# Antibody variants against holo-[acyl-carrier-protein] synthase

The starting design is an antibody Fv that sits on a mostly helical patch of holo-[acyl-carrier-protein] synthase from the Terrabacteria group. All structures and binding effects described here are computed, not measured.

Target sequence: MIIGVGVDIVEITRIAKILAGRGDKFLQRIFTGKELEVMPLKPATVAGRFAAKEAVVKALGVGIGLISWQEIEIIKDKLGKPKVKLTGKALKRAKVLGIAKIHLSISHSKTQAVAYVIGEG

Starting design: VH: EVQLVQSGAEVKKPGESLKISCKGSGYTFTDSSIGWVRQMPGKGLEWMGDILIEISFITYSEKFKVQVTISADKSISTAYLQWSSLKASDTAMYYCARDYPVPGDKLSGGLGYWGQGTLVTVSS VL: DIVMTQTPLSLSVTPGQPASISCRSSQSLLNKKFNKNLHWYLQKPGQSPQLLIYKISNRFSGVPDRFSGSGSGTDFTLKISRVEAEDVGVYYCSQGFRLPHTFGQGTKVEIK

A model of the two together, with the target as the first chain:
């Protein structure tokens, strides 16, 4: 049963500007250590992963102030597909909603990244 | 050239609200972050949190998360630290500081520029 | 939280003599992409803190070359090759590697 859906679009140039300026603070606060160890720090990749976290927040039906960005971890599986891992308050919220699985797809053009999330019971 | 000017000292009673300010000049305000640092009387430095001005991205130390609000007004190049209800234990010096934008490097070089401090005294 | 431990906590130095301050972190500050987030500050009496050394070993603008920083992993050192009267104050190390950012407890440097 589909319980929640989230979509988000991020301008790649916005991310490029952030990375050119104070990228370390942005990256260290949005992404876990595990994510930063394996993620290419290209604007398109970062934009897609950030859009994915935003889409998860929307699928959980809460604002980011109630949960933190690092409670939503996106790591590729053995086939190279991005997968969502929840911890902390994000995990608690998913359990309250009855979400057992989270499905994620990320795509981008030259200018935008998009992420789509389905929370399934 | 780079200057951070903080609002003046405050004497308050417990339970009162307070908003102190930090105005940046001599640089493009939105190009960096403003952090807040507490120094209790006779004590060392404690990072409270900061704001990445361009995108209004606020991060708090967990210790201070529910006690203060960090904000900024880009139109007047000013960051704020705010309490809704002061406690006597909030008596301290409060500094704002701007990160150092290391040339040719996307990584922060620490807190390069500091305001003069705002002394907040909370007593009955 | 990463605890930053400074030693000594107080140091009394004859003018012109060297001084050395140690800073140890409770966790390694190494990361493949975001390393060297260890900084040193000086707070002179009655003044705001000022940045001395950023990213372990780089002197901030206007800092004399008698100040130097070194170290890696968990162990870091600030050295003053010849202490002068204007170097009096409290020295703090800090890490910006993990949240919350933390400072050492400070080292007070005085002239004999």
């Amino acid at each position: 049963m589909i319980i929640g859906v989230g979509v988000d679009i991020v301008e790649i140039t916005r991310i490029a500007k952030i990375l050119a300026g104070r990228g370390d603070k942005f990256l260290q606060r949005i992404f876990t250590g595990k994510e930063l160890e394996v993620m290419p720090l290209k604007p398109a990749t970062v934009a897609g992963r950030f859009a994915a976290k935003e889409a998860v927040v929307k699928a959980l039906g809460v604002g980011i102030g109630l949960i933190s960005w690092q409670e939503i971890e996106i790591i590729k599986d053995k086939l190279g597909k991005p997968k969502v891992k929840l911890t902390g308050k994000a995990l608690k919220r998913a359990k309250v909603l009855g979400i057992a699985k989270i499905h994620l797809s990320i795509s981008h053009s030259k200018t935008q990244a998009v992420a789509y999330v389905i929370g399934e019971g | 050239e780079v200057q951070l000017v903080q609002s003046g000292a405050e004497v308050k009673k417990p339970g009162e609200s307070l908003k102190i300010s930090c105005k940046g000049s001599g640089y493009t305000f939105t190009d960096s972050s403003i952090g807040w640092v507490r120094q209790m009387p006779g004590k060392g430095l404690e990072w409270m949190g900061d704001i990445l001005i361009e995108i209004s991205f606020i991060t708090y130390s967990e210790k201070f998360k529910v006690q203060v609000t960090i904000s900024a007004d880009k139109s007047i190049s000013t960051a704020y630290l705010q309490w809704s209800s002061l406690k006597a234990s909030d008596t301290a010096m409060y500094y704002c500081a701007r990160d150092y934008p290391v040339p040719g490097d996307k990584l922060s070089g620490g807190l390069g520029y500091w305001g003069q401090g705002t002394l907040v005294t909370v007593s009955s | 939280d990463i605890v930053m431990t400074q030693t000594p906590l107080s140091l009394s130095v004859t003018p012109g003599q060297p001084a050395s301050i140690s800073c140890r972190s409770s966790q390694s500050l190494l990361n493949k992409k975001f390393n060297k987030n260890l900084h040193w500050y000086l707070q002179k009496p009655g003044q705001s803190p000022q940045l001395l050394i950023y990213k372990i070993s780089n002197r901030f603008s206007g800092v004399p070359d008698r100040f130097s920083g070194s170290g890696s992993g968990t162990d870091f050192t600030l050295k003053i090759s010849r202490v002068e009267a204007e170097d009096v104050g409290v020295y703090y190390c800090s890490q910006g590697f993990r949240l919350p950012h933390t400072f050492g407890q400070g080292t007070k440097v005085e002239i004999k």

Numbering runs sequentially along each chain, rather than by an antibody scheme. Heavy-chain acidic residues pair with target K17, R22, K25 and R29, while hydrophobic residues of CDR-H2 lie against target I18, F26 and I30. The light chain meets the target around D24, Q28 and L36. Each variant is built from and compared with the best design so far, called the parent.

## 1. Heavy-chain D99E and light-chain N37S

Heavy-chain D99 in CDR-H3 forms salt bridges with target R22 and K25, and light-chain N37 in CDR-L1 grazes target Q28. What happens when the first grows longer and the second shorter?

Result: Predicted affinity decreases, and the parent stays. No reliable structure emerges. Glutamate keeps the charge but may misplace it, though N37S could also be responsible.

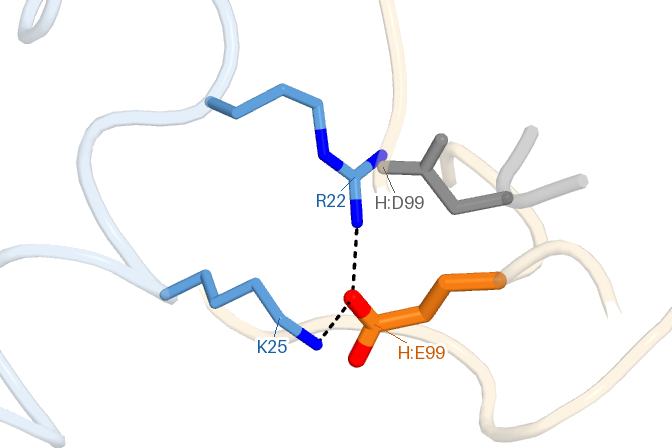
Heavy-chain D99E beside target R22 and K25, with the old side chain gray, the new one orange and target residues blue. The close-ups each come from a single predicted structure, whose polar contacts are dashed; the discussion ignores those that don't recur across predictions.

## 2. Heavy-chain D50L and L107Q, light-chain N37G

Heavy-chain D50 in CDR-H2 pairs with target K25 and R29, heavy-chain L107 in CDR-H3 rests on target D24, and light-chain N37 brushes target Q28. How do leucine, glutamine and glycine fare in their places?

Result: The edits are predicted to destabilize the complex greatly and are dropped. The binding geometry is uncertain. Leucine cannot form salt bridges, a plausible cost, but D50L is not tested alone.

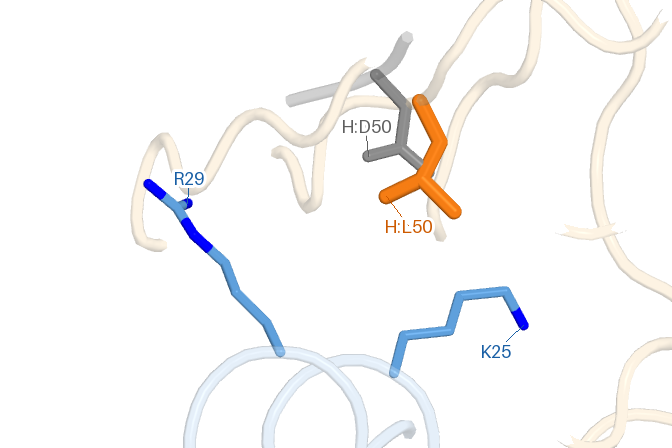
Heavy-chain D50L with target K25 and R29.

## 3. Heavy-chain T59L, D99N and L107R

In the heavy chain, T59 of CDR-H2 hydrogen-bonds to target R29, D99 pairs with target R22 and K25, and L107 contacts target D24. What follows from removing a hydroxyl, neutralizing an acid and adding an arginine?

Result: This variant is predicted to bind far more weakly, so the parent remains. Its contacts cannot be assigned with confidence, but a more positive surface probably suits this basic patch poorly.

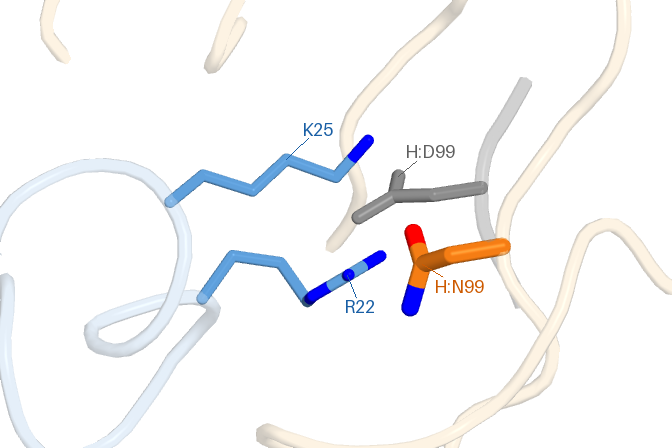
Heavy-chain D99N with target R22 and K25.

## 4. Heavy-chain K106L, light-chain K33I and N37L

Heavy-chain K106 in CDR-H3 lies against target A20. In CDR-L1, light-chain K33 contacts target L41 and light-chain N37 skims target Q28. What if all three become hydrophobic?

Result: The modelled interface improves, and this variant becomes the parent. Heavy-chain L106 meets target L19 and L41, and its backbone hydrogen-bonds to that of target R22 and G23. Light-chain I33 contacts target L36 and L41, and light-chain L37 rests on target D24. Heavy-chain D105 and S108 and light-chain H101 gain hydrogen bonds to target G21, D24 and Q28, respectively. Nonpolar side chains likely suit the target's leucines better than lysines do, although no single edit can be credited.

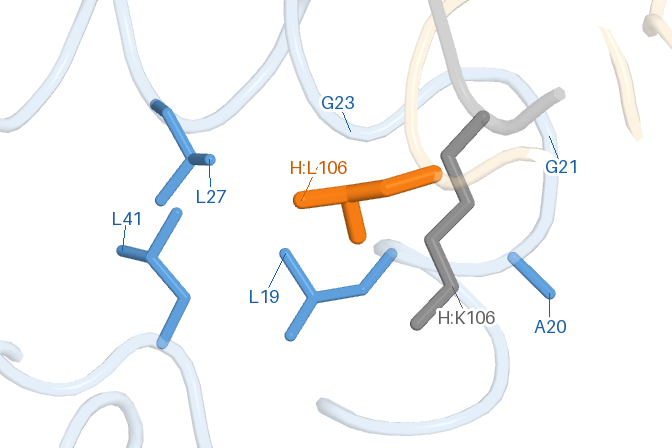
Heavy-chain K106L among target L19, A20, G21, G23, L27 and L41.

## 5. Light-chain F34P

Light-chain F34 in CDR-L1 nestles among target D24, L27, Q28 and L36. What does proline do here?

Result: F34P is predicted to impair binding severely and is not kept. The complex cannot be modelled reliably. Proline probably leaves much of the aromatic ring's space empty, and it may also bend the loop.

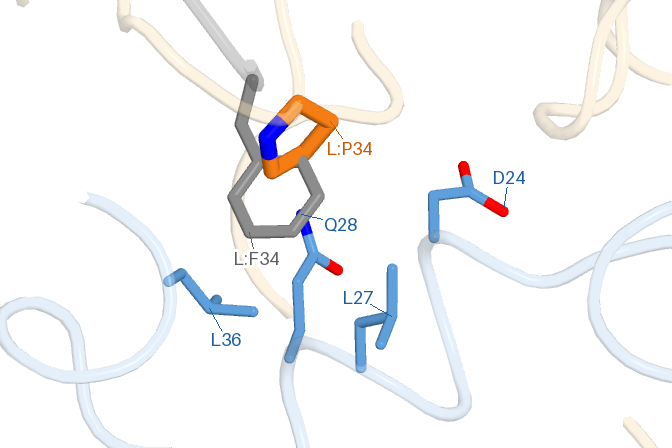
Light-chain F34P with target D24, L27, Q28 and L36.

## 6. Heavy-chain T59D and D105Y

Heavy-chain T59 touches and hydrogen-bonds to target R29, while heavy-chain D105 in CDR-H3 bonds backbone to backbone with target G21. What comes of adding an acid at one site and replacing one with a ring at the other?

Result: Predicted affinity decreases sharply, leaving the parent in place. An aspartate near an arginine looks attractive, but with no dependable structure, the contacts cannot explain the loss or assign it to either edit.

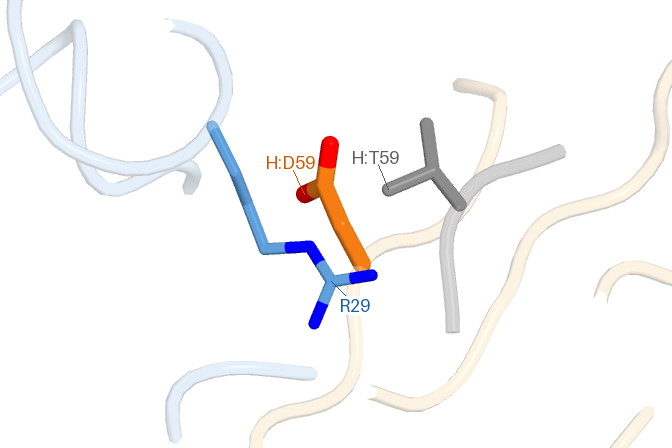
Heavy-chain T59D with target R29.

## 7. Heavy-chain D31S

Heavy-chain D31 in CDR-H1 makes a backbone hydrogen bond to target R22. How does a neutral serine compare?

Result: Predicted affinity is essentially unchanged, and the parent keeps D31. Serine makes the same backbone bond, suggesting that the charge here contributes little.

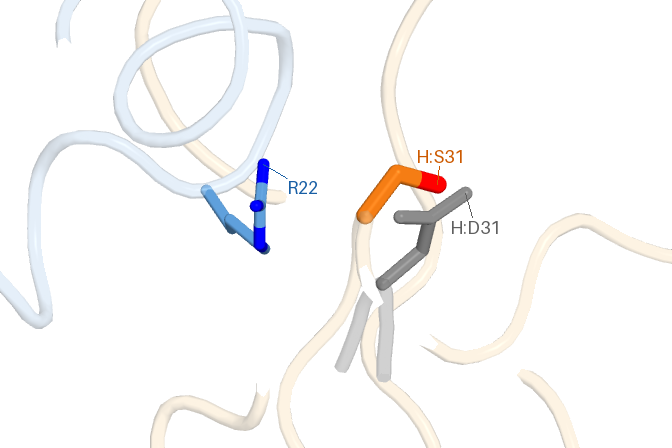
Heavy-chain D31S with target R22.

## 8. Heavy-chain S32Y, S33D and L52M

Heavy-chain S32 and S33 in CDR-H1 lightly touch target R22 and K25, respectively, and heavy-chain L52 in CDR-H2 sits against target K25 and F26. What do a ring, an acid and a flexible methionine bring?

Result: The modelled interface deteriorates, and the edits are set aside. Heavy-chain D33 forms salt bridges with target R22 and K25, heavy-chain M52 also reaches target I18, and heavy-chain Y32 only grazes target R22. These added contacts do not explain the decline. Crowding or the cost of burying another charge may outweigh them.

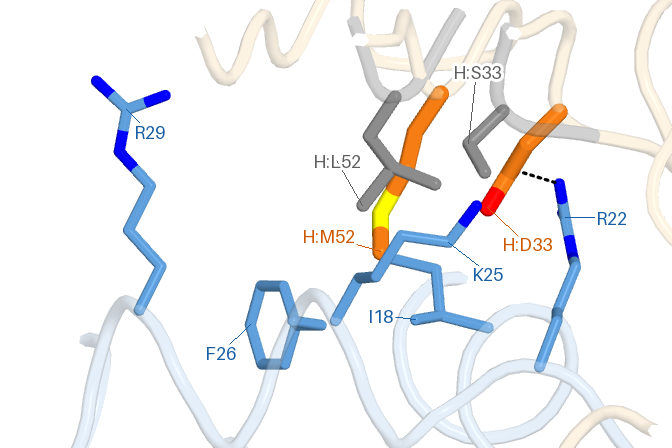
Heavy-chain L52M and S33D with target I18, R22, K25, F26 and R29.

## 9. Heavy-chain L107K, light-chain L37K and H101Q

Heavy-chain L107 and light-chain L37 both lean on target D24, and light-chain H101 in CDR-L3 hydrogen-bonds to target Q28. How does the complex respond to two lysines and a glutamine?

Result: The variant is predicted to bind more weakly, and the parent stands. Light-chain K37 forms a salt bridge with target D24, and light-chain Q101 bonds to target K25. However, heavy-chain K107 makes only glancing contacts, and CDR-H3 loses backbone bonds to target G21 and G23. A looser loop may cost more than the ion pair returns.

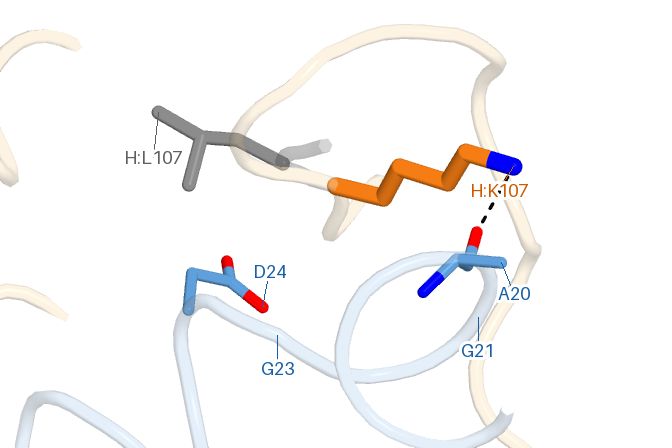
Heavy-chain L107K with target A20, G21, G23 and D24.

## 10. Light-chain I33L, G96S and F97E

Light-chain I33 contacts target L36 and L41, while light-chain G96 and F97 in CDR-L3 make backbone hydrogen bonds to target Q28. What is the effect of reshaping the first and making the others more polar?

Result: Together the edits are predicted to destabilize the complex strongly, and none is kept. No trustworthy arrangement is found. Serine or glutamate might disturb the CDR-L3 backbone, but the cause is unresolved.

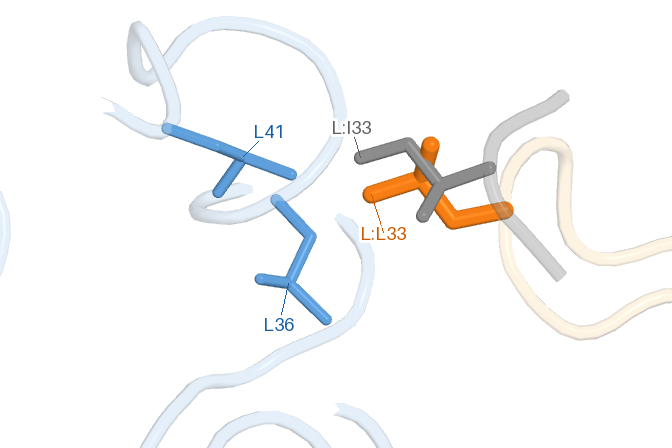
Light-chain I33L with target L36 and L41.

## 11. Heavy-chain P101Y

Heavy-chain P101 in CDR-H3 only just reaches target G21. What does tyrosine do here?

Result: Predicted affinity increases greatly, making this the new parent. Heavy-chain Y101 lies against target G21 and R22, while heavy-chain L52 and L107 gain contact with target I18 and G23, respectively. In this parent, the ring may help seat the antibody on the target loop.

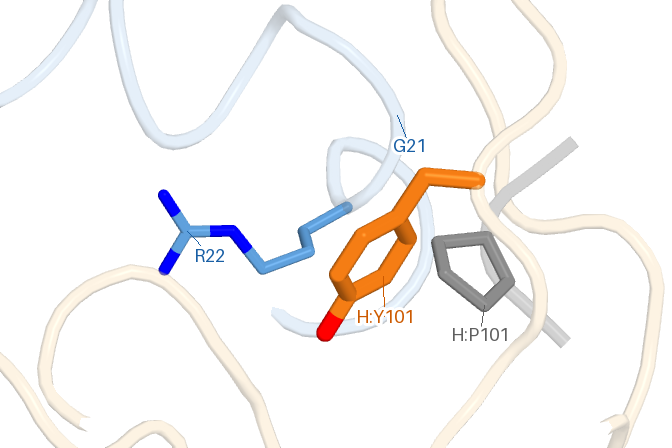
Heavy-chain P101Y with target G21 and R22.

## 12. Heavy-chain F57L and light-chain F97L

Heavy-chain F57 in CDR-H2 rests on target R29 and I30, and light-chain F97 makes a backbone bond to target Q28. What if both rings become leucines?

Result: The pair is predicted to improve binding and is carried forward. Both leucines preserve those contacts. Target R29 gains a salt bridge with heavy-chain D50 and a hydrogen bond with heavy-chain T59, but loses its bond to the heavy-chain I58 backbone. Heavy-chain L107 and light-chain L37 lose their packing against target G23 and D24, respectively. Less bulk may let target R29 settle more favorably, though the edits are not separated.

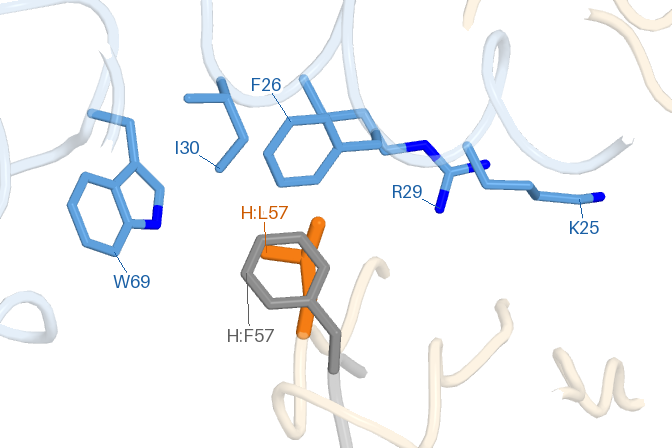
Heavy-chain F57L with target K25, F26, R29, I30 and W69.

## 13. Heavy-chain Y101P

Heavy-chain Y101 covers target G21 and R22. What happens when proline returns in the current parent?

Result: Predicted binding stays about level, and the parent retains Y101. Proline now rests on target G21. Heavy-chain L52, L57 and D99 gain packing against target K25, F26 and R22, respectively, although the D99 salt bridge to target K25 is lost. These shifts may compensate for the ring, so tyrosine's advantage seems to depend on the rest of the design.

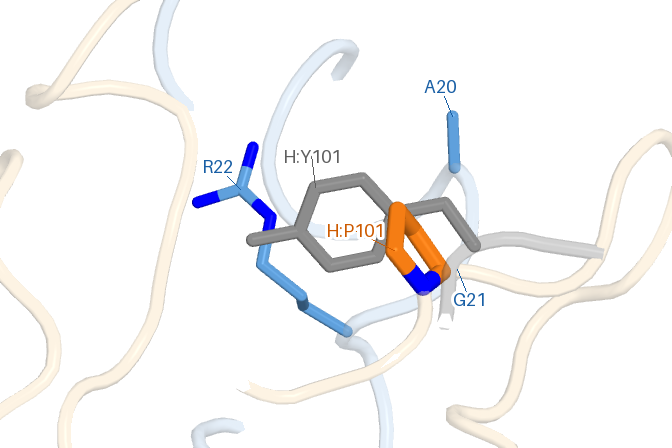
Heavy-chain Y101P with target A20, G21 and R22.

## 14. Heavy-chain D31Q, light-chain I33Y and G96T

Heavy-chain D31 makes a backbone bond to target R22, light-chain I33 contacts target L36, and light-chain G96 now just brushes target Q28. How do larger side chains fare?

Result: The modelled interface deteriorates markedly, and the parent is kept. Heavy-chain Q31 retains the bond, light-chain Y33 shifts to target L41, and light-chain T96 grazes target D24 and Q28. Heavy-chain L52, E54 and L106 lose packing against target I18, R14 and L27, respectively, suggesting that the combined bulk displaces the antibody.

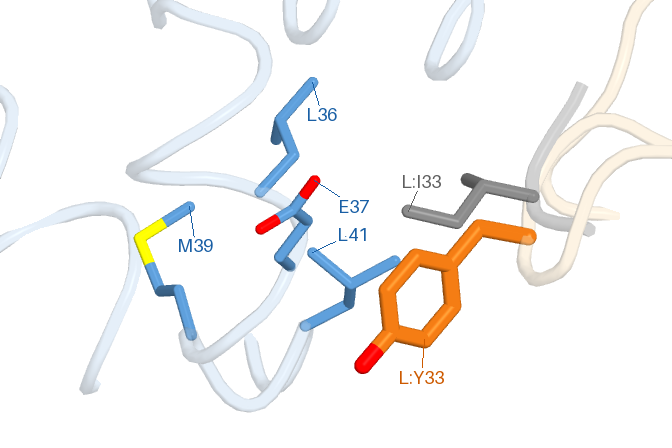
Light-chain I33Y with target L36, E37, M39 and L41.

## The best design and what the target wants

Variant 12 ranks best and is predicted to bind far more tightly than the start, with a confidently modelled interface. It carries heavy-chain F57L, P101Y and K106L, and light-chain K33I, N37L and F97L.

Final design: VH: EVQLVQSGAEVKKPGESLKISCKGSGYTFTDSSIGWVRQMPGKGLEWMGDILIEISLITYSEKFKVQVTISADKSISTAYLQWSSLKASDTAMYYCARDYYVPGDLLSGGLGYWGQGTLVTVSS VL: DIVMTQTPLSLSVTPGQPASISCRSSQSLLNKIFNKLLHWYLQKPGQSPQLLIYKISNRFSGVPDRFSGSGSGTDFTLKISRVEAEDVGVYYCSQGLRLPHTFGQGTKVEIK

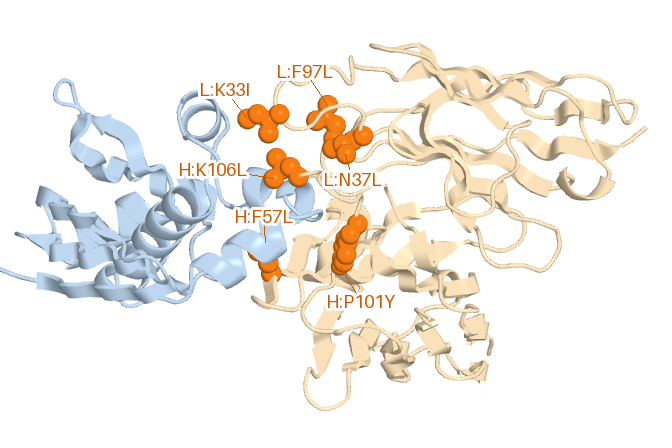
The final complex, with the target pale blue, the binder pale orange and side chains that differ from the start as orange spheres.

The predictions favor aspartates at heavy-chain 50 and 99, facing the basic patch around target K25 and R29, with heavy-chain T59 as a hydrogen-bond partner. Around them, they favor aliphatic side chains: heavy-chain 52, 55 and 57 over target I18, F26 and I30, heavy-chain 106 and 107 along target L19 to D24, and light-chain 33 against target L36. CDR-H3 also holds the target's G21 to G23 loop through backbone hydrogen bonds.

Phenylalanine is strongly preferred to proline at light-chain 34. Tyrosine at heavy-chain 101 helps in one setting and is neutral in another, and heavy-chain 31 accepts aspartate or serine.

The predictions disfavor variants that alter the central aspartates, put polar or charged residues at heavy-chain 107, or enlarge light-chain G96, although each caution rests on combined edits. Both variants whose edited residues form new salt bridges rank below their parent, so an added charge is best judged by the fit of the whole interface.